The target was the YodL-like protein from Bacillaceae.

Target sequence: MLEKIIRPKSYTKTYDVTIFQTPQFGQRKGYEKVYRMAVPAQDRMEALNQTFRLFNVPDRMPGDYKGRYITTGDIIFIDEGRRGHFYFRLEPGGWREVNRVIIR

Starting nanobody, numbered sequentially along its chain: EVQLVESGGGVVQPGRSLRLSCAASGFTISDYIMHWVRQAPGKGLEWIGNIHPGGLKLYNPSLKSLVTISRDDSTNTLYLQMNSLRAEDTAIYYCARNDLNKPPRGGGFDSWGKGTLVTVSS

Co-folded model of the target and the binder:
Amino acid sequence: MLEKIIRPKSYTKTYDVTIFQTPQFGQRKGYEKVYRMAVPAQDRMEALNQTFRLFNVPDRMPGDYKGRYITTGDIIFIDEGRRGHFYFRLEPGGWREVNRVIIR
Amino acid sequence: EVQLVESGGGVVQPGRSLRLSCAASGFTISDYIMHWVRQAPGKGLEWIGNIHPGGLKLYNPSLKSLVTISRDDSTNTLYLQMNSLRAEDTAIYYCARNDLNKPPRGGGFDSWGKGTLVTVSS
Repeated sequence: MLEKIIRPKSYTKTYDVTIFQTPQFGQRKGYEKVYRMAVPAQDRMEALNQTFRLFNVPDRMPGDYKGRYITTGDIIFIDEGRRGHFYFRLEPGGWREVNRVIIR
Repeated sequence: EVQLVESGGGVVQPGRSLRLSCAASGFTISDYIMHWVRQAPGKGLEWIGNIHPGGLKLYNPSLKSLVTISRDDSTNTLYLQMNSLRAEDTAIYYCARNDLNKPPRGGGFDSWGKGTLVTVSS
């Protein structure tokens, strides 16, 4: 058995992530797309958490980002193509999957 | 009037722990993203971490095993617990408030405390 099989590098997928924010914090409607990027991660939850971290470390976020710090109430859309379209809202307890109608 | 007052700094031996406080007045800290930052002598500002409305927390990856941020909403006070202190942790420590409606470029801080000095020395 090759050691690569015993210690495989974890499957890292690239997640197509879109960040939605309301025009002002605390609004419950009127979400707008503020940024889209590829996020390498092992699963959806890691992709969400890496995105949350990236847009909360002041010196590491993309230089063209014009949105707010990602925080409670913001929505991340993950496009997995044929595997589905998933919307997650950040809530006090963490990420909660939500229906796409909420964005409208 | 918005005010942030840090306290709890001082001289501490390497390997020890220290808890800093940030007393806030003029606003409710649980309604804002609150941050800890520090500045070592001759260095730029280093972001330590933040705590969000709803209580979610994030830390600078290089510090996250050494620090804990917490908040007491009943006393409107932010805390920074620091463990296993090292000489390189010598710095002025500041708490800062983020305006939730502004981009985080440059940190996005709209209010700062005056800081509290921590010196880690034998």

All structures and binding outcomes here were predicted by computer, not measured.

The first step put phenylalanine in place of His52 in the nanobody's CDR2, and the variant was predicted to bind far worse. Histidine had rested against target Phe52 and Thr71 and hydrogen-bonded to target Asn56 and Thr71. Phenylalanine gave no reliable model of the complex, plausibly because its ring lacks the nitrogens needed for those bonds.

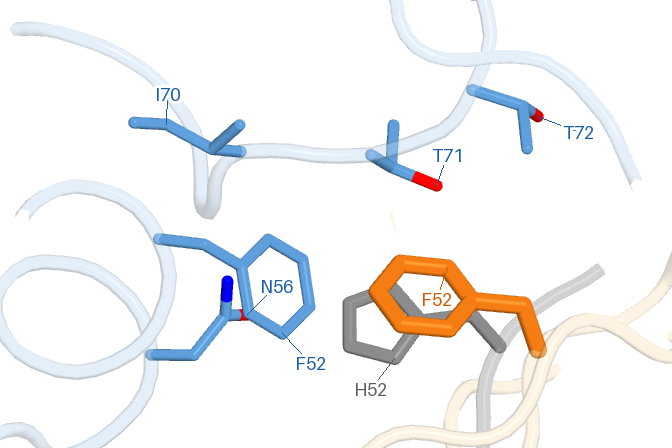
Phenylalanine in place of His52 near target Phe52, Asn56 and Thr71, with the old side chain gray, the new one orange and target residues blue. The close-ups each come from a single predicted structure, whose polar contacts are dashed; the text counts only contacts that most of the models share.

Glutamine in place of His52, with phenylalanine in place of Gly108 in CDR3, was predicted to impair binding severely. Gly108 had only grazed target Tyr69, and the variant could not be placed with confidence. Glutamine can form hydrogen bonds but may not have reproduced the ring's fit, although the added bulk at 108 could also have been responsible.

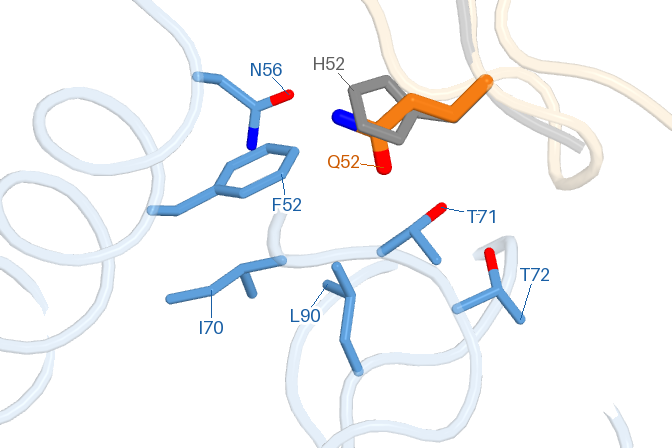
Glutamine in place of His52, overlaid on the parent's pose near target Phe52, Asn56 and Thr71.

With alanine in place of Pro104 and glutamate in place of Gly108, the nanobody was predicted to bind far better. Alanine kept proline's packing against target Met61, Arg68 and Tyr69 and added a backbone-to-backbone hydrogen bond with target Gly67. Unlike proline, alanine has a backbone NH to donate, which may explain the gain. Binder Arg105 also gained packing and a hydrogen bond at target Met61, and binder Ile33 reached target Thr71. Glu108 made no lasting contact, but neither substitution was tested alone. Both entered the parent sequence, the running best on which later steps were built.

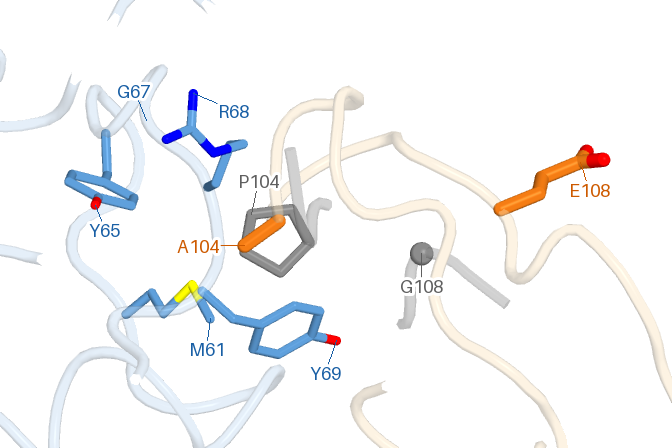
Alanine in place of Pro104 and glutamate in place of Gly108, with target Met61, Gly67, Arg68 and Tyr69.

Isoleucine in place of Asn50, together with leucine in place of Phe109, was predicted to impair binding greatly. In CDR2, Asn50's hydrogen bond to target Asn56 gave way to simple packing, probably a poor trade beside a polar amide. Position 109 lost its faint contact with target Tyr69, and binder Ile33, His35 and Trp47 lost their packing against target Thr71, Tyr69 and Asn56, respectively.

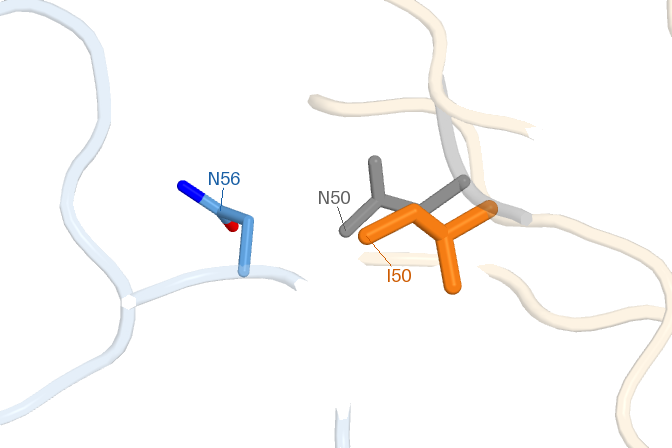
Isoleucine in place of Asn50, beside target Asn56.

A variant with phenylalanine in place of Tyr59 and leucine in place of Asn101 was predicted to bind much worse. Tyr59 in CDR2 had made no steady contact, whereas Asn101 in CDR3 had touched target Gln24 and hydrogen-bonded to the backbone of target Phe25. No dependable pose emerged, perhaps because leucine's side chain cannot make that bond.

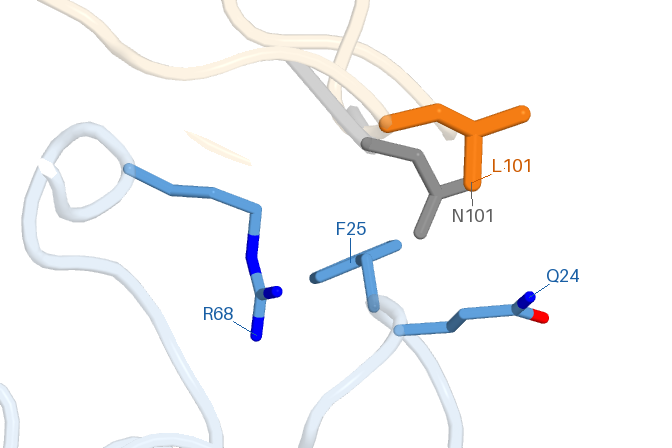
Leucine in place of Asn101, with target Gln24, Phe25 and Arg68.

Valine in place of Leu58 in CDR2 was predicted to improve binding and joined the parent sequence. The shorter side chain still lay against target Phe52 and Asn56 but no longer reached target Arg53 in this model, while binder Pro53 lost a backbone hydrogen bond to target Thr72. These contacts did not explain the gain.

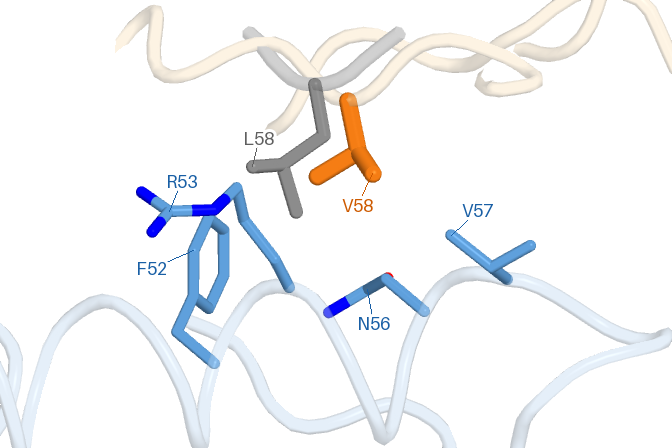
Valine in place of Leu58, near target Phe52, Arg53 and Asn56.

The next step, isoleucine in place of Val58 and arginine in place of Asn101, was predicted to impair binding sharply. Isoleucine restored the contact with target Arg53, and binder Ile33 picked up target Tyr69. Arginine, however, found no steady partner to replace target Gln24 and Phe25, which was the likelier cause.

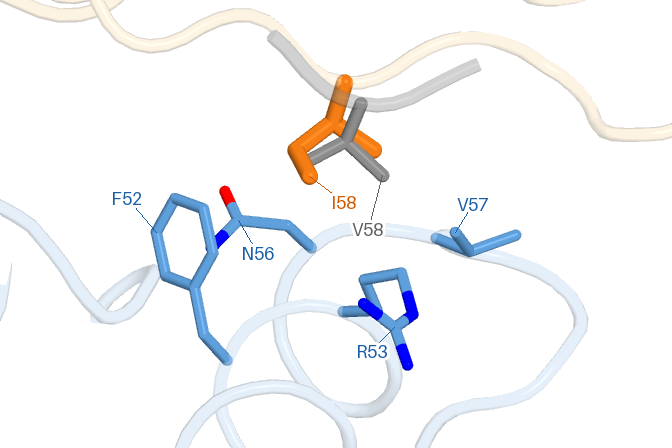
Isoleucine in place of Val58, near target Phe52, Arg53 and Asn56.

Carrying only valine in place of Asn101, the nanobody was predicted to bind far worse, and its position on the target became uncertain. This step isolated position 101 and suggested that a small hydrophobic group could not stand in for an amide bonded to the backbone of target Phe25.

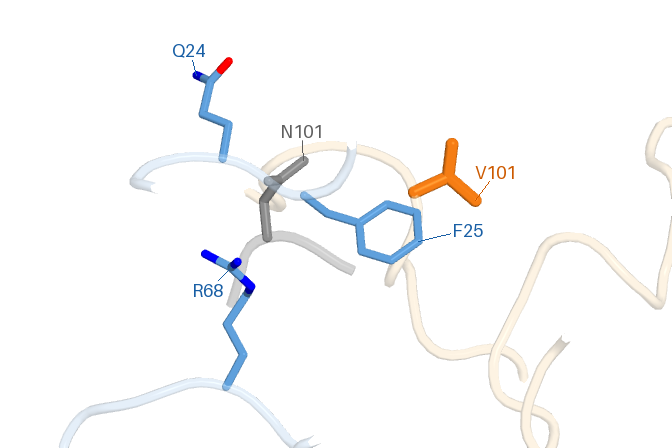
Valine in place of Asn101, overlaid on the parent's pose near target Gln24, Phe25 and Arg68.

Tryptophan in place of His52 and isoleucine in place of Asn98 were together predicted to impair binding heavily. No trustworthy pose was found. Tryptophan may have been too large for histidine's site by target Asn56 and Thr71, or branched isoleucine may have upset the packing of CDR3's Asn98 against target Tyr69.

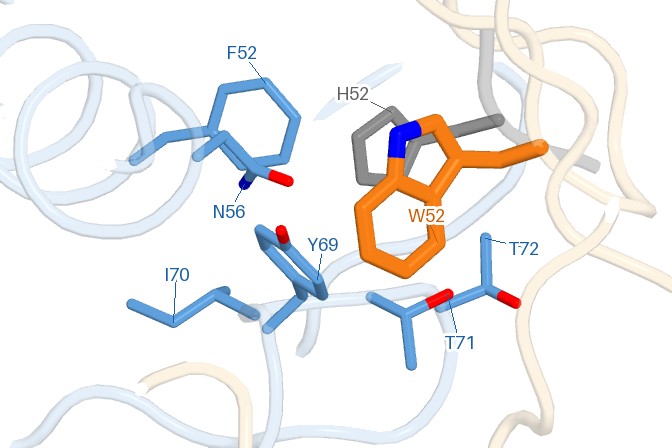
Tryptophan in place of His52, with target Phe52, Asn56, Tyr69 and Thr71.

With tyrosine in place of Pro53 and phenylalanine in place of Leu56, the design was predicted to bind better. Proline had only brushed target Thr71 and Thr72, whereas tyrosine settled against target Thr72 and Pro92. Phenylalanine kept leucine's contacts with target Phe52 and Leu90 and extended to Glu91 and Gly94. The broader rings probably let CDR2 cover more of this partly hydrophobic surface, outweighing the loss of a backbone hydrogen bond from binder Leu100 to target Arg68. Both substitutions were carried forward.

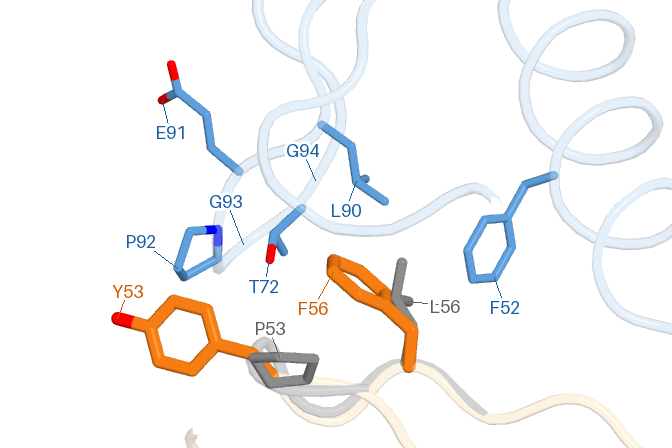
Tyrosine in place of Pro53 and phenylalanine in place of Leu56, with target Phe52, Thr72 and Leu90 through Gly94.

Leucine in place of Asn50, paired with tryptophan in place of Lys102, gave a variant predicted to bind much worse. It had no reliable pose. Lys102 in CDR3 had scarcely reached target Arg68, so removing the amide that bonded to target Asn56 was the simpler explanation, though tryptophan's bulk could have contributed.

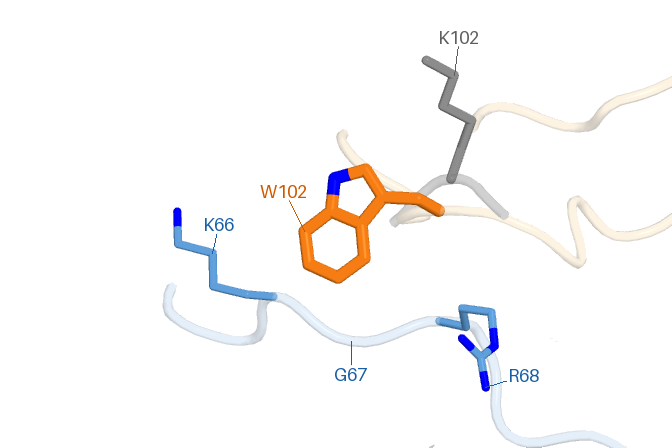
Tryptophan in place of Lys102, near target Lys66, Gly67 and Arg68.

Threonine in place of Ile33 in CDR1 was predicted to impair binding greatly. Isoleucine had packed against target Thr71, which the smaller, more polar threonine hardly reached. Binder Leu100 regained its bond to target Arg68 and binder Asn101 its packing with target Gln24, but these apparently could not make up for the lost hydrophobic bulk.

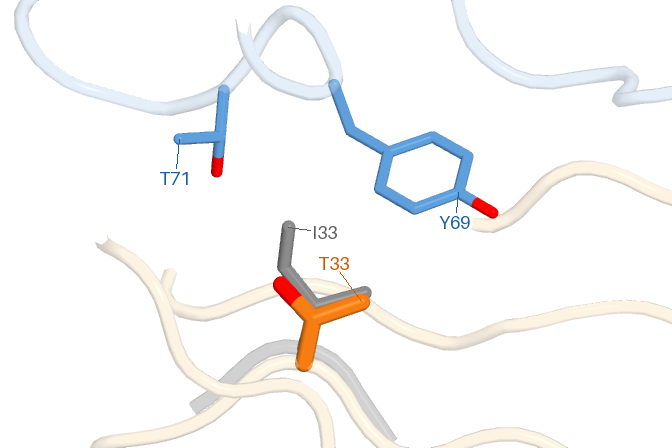
Threonine in place of Ile33, beside target Tyr69 and Thr71.

A design with leucine in place of Ala104 and methionine in place of Arg105 was predicted to bind far worse, and it could not be confidently positioned. Leucine may have crowded alanine's site among target Met61, Arg68 and Tyr69. Arginine had lain along target Met61, Gly63 and Tyr65, donating a hydrogen bond to the Gly63 backbone that methionine's side chain could not supply.

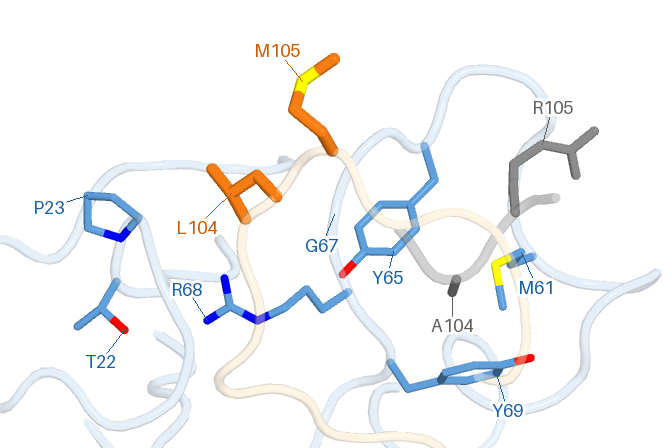
Leucine in place of Ala104 and methionine in place of Arg105, overlaid on the parent's pose near target Met61, Tyr65, Gly67, Arg68 and Tyr69.

Methionine in place of Tyr59 was predicted to leave binding about the same. Both side chains merely skimmed target Val57, consistent with a position at the edge of the interface. The parent sequence kept its tyrosine.

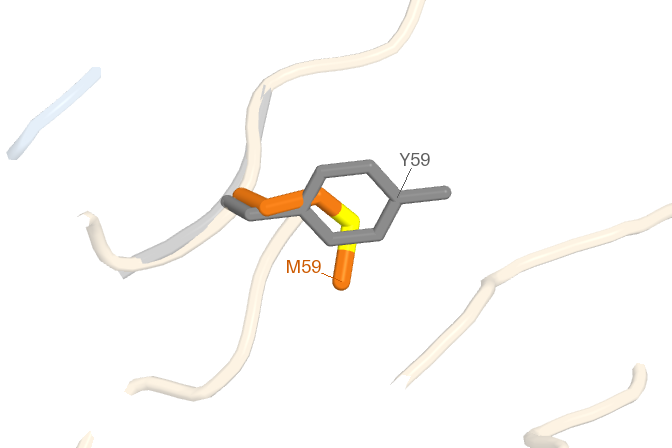
Methionine in place of Tyr59, with no target residue close enough to be drawn.

Histidine in place of Phe56, combined with tryptophan in place of Asn101, was predicted to impair binding severely. With no dependable pose, the cause could only be inferred. Histidine offered a more polar ring to target Phe52 and Leu90, while tryptophan was much bulkier than the amide that had met the backbone of target Phe25.

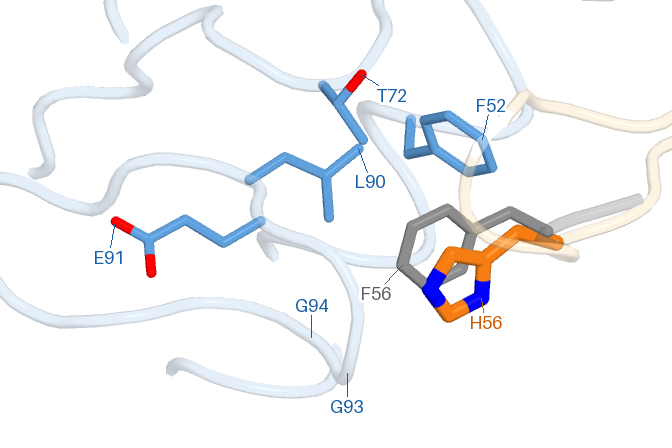
Histidine in place of Phe56, overlaid on the parent's pose near target Phe52, Leu90, Glu91 and Gly94.

With isoleucine in place of Leu100 and histidine in place of Asn101, the nanobody was predicted to bind much worse. Isoleucine packed against target Phe25 as leucine had. Histidine touched that residue too, but without asparagine's hydrogen bond, and binder Arg105 lost its bond to target Gly63. Packing alone seemed insufficient for this part of CDR3.

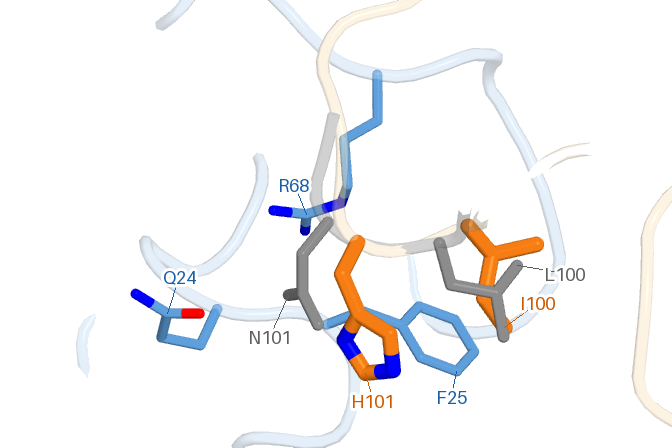
Isoleucine in place of Leu100 and histidine in place of Asn101, with target Gln24, Phe25 and Arg68.

Glutamine in place of Asn50 and phenylalanine in place of Ala104 were predicted to impair binding sharply, leaving no convincing pose. Glutamine's extra carbon may have carried the amide past target Asn56, or the phenyl ring may not have fitted where alanine had approached target Gly67.

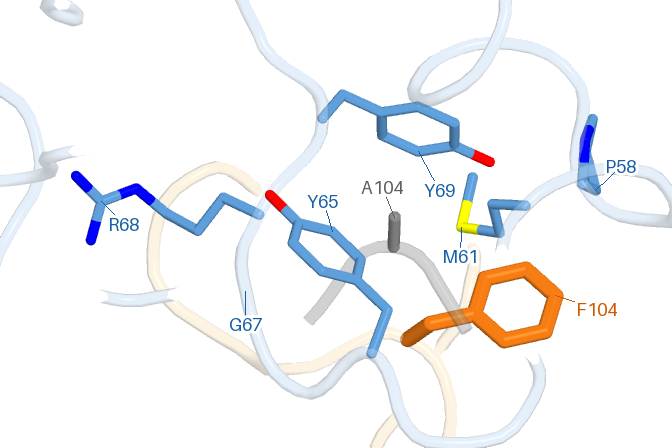
Phenylalanine in place of Ala104, overlaid on the parent's pose near target Met61, Gly67, Arg68 and Tyr69.

Tyrosine in place of Asn50 and histidine in place of Arg105 produced a variant predicted to bind far worse. Its placement was uncertain. Both new side chains can form hydrogen bonds, but tyrosine was perhaps too long to pair with target Asn56, or histidine too short to reach target Gly63.

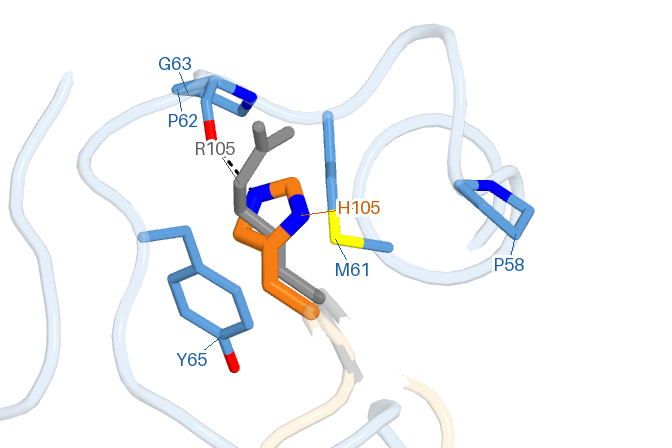
Histidine in place of Arg105, near target Met61, Gly63 and Tyr65.

Arginine in place of Ile33, with threonine in place of Val58, was predicted to impair binding greatly. Arginine gave up target Thr71 to hydrogen-bond with target Asn56 and lean on Tyr69. Threonine only grazed target Asn56 and Val57, whereas valine in this parent had packed against target Phe52, Arg53 and Asn56. The nanobody shifted: its Tyr53 gained contacts with target Phe52, Leu90 and Glu91, but its His35 left target Tyr69 and its Trp47 left target Val57 and Pro58. The new bonds apparently came at the expense of the wider fit.

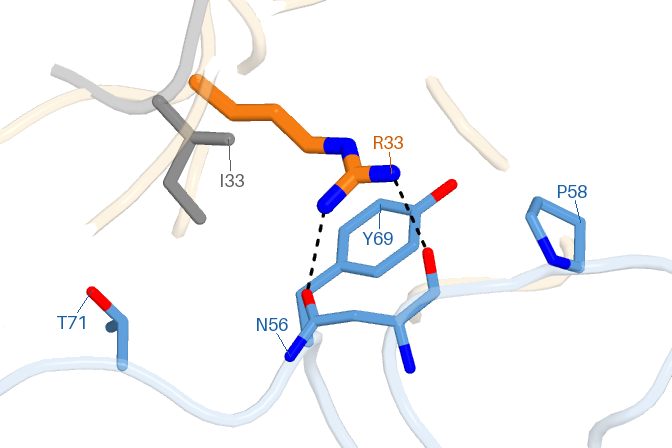
Arginine in place of Ile33, with target Asn56, Pro58, Tyr69 and Thr71.

The best design overall carried tyrosine in place of Pro53, phenylalanine in place of Leu56, valine in place of Leu58, alanine in place of Pro104 and glutamate in place of Gly108. It was predicted to bind far better than the starting nanobody, with a confidently modelled interface.

Final sequence: EVQLVESGGGVVQPGRSLRLSCAASGFTISDYIMHWVRQAPGKGLEWIGNIHYGGFKVYNPSLKSLVTISRDDSTNTLYLQMNSLRAEDTAIYYCARNDLNKPARGGEFDSWGKGTLVTVSS

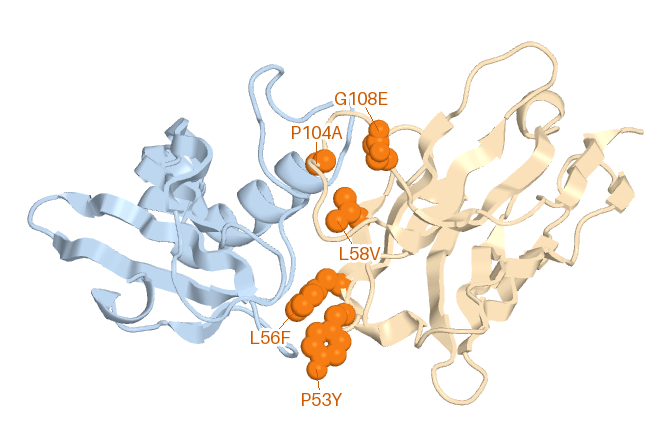
The whole final complex, with the target pale blue, the nanobody pale orange and the side chains that differ from the start as orange spheres.

Against this target, the predictions favored closely fitted polar side chains surrounded by hydrophobic packing. The binder's polar anchors were Asn50 and His52 at target Asn56, Asn101 at the backbone of target Phe25, and Arg105 at the backbone of target Gly63. Single substitutions supported His52 and Asn101, while the case for Asn50 and Arg105 rested on paired changes.

For packing, the predictions favored hydrophobic Ile33 against target Thr71, compact Val58 beside target Phe52, and the aromatic pair Tyr53 and Phe56 around target Leu90 and Pro92. Small Ala104, introduced together with Glu108, suited a close backbone approach to target Gly67. Binder His35 and Asn98 against target Tyr69, Trp47 against target Val57 and Pro58, and Leu100 against target Phe25 filled out the interface. The predictions argued against replacing the polar anchors, even with other hydrogen-bonding residues, and against polar side chains at binder position 33. Less certainly, they disfavored bulk at position 104.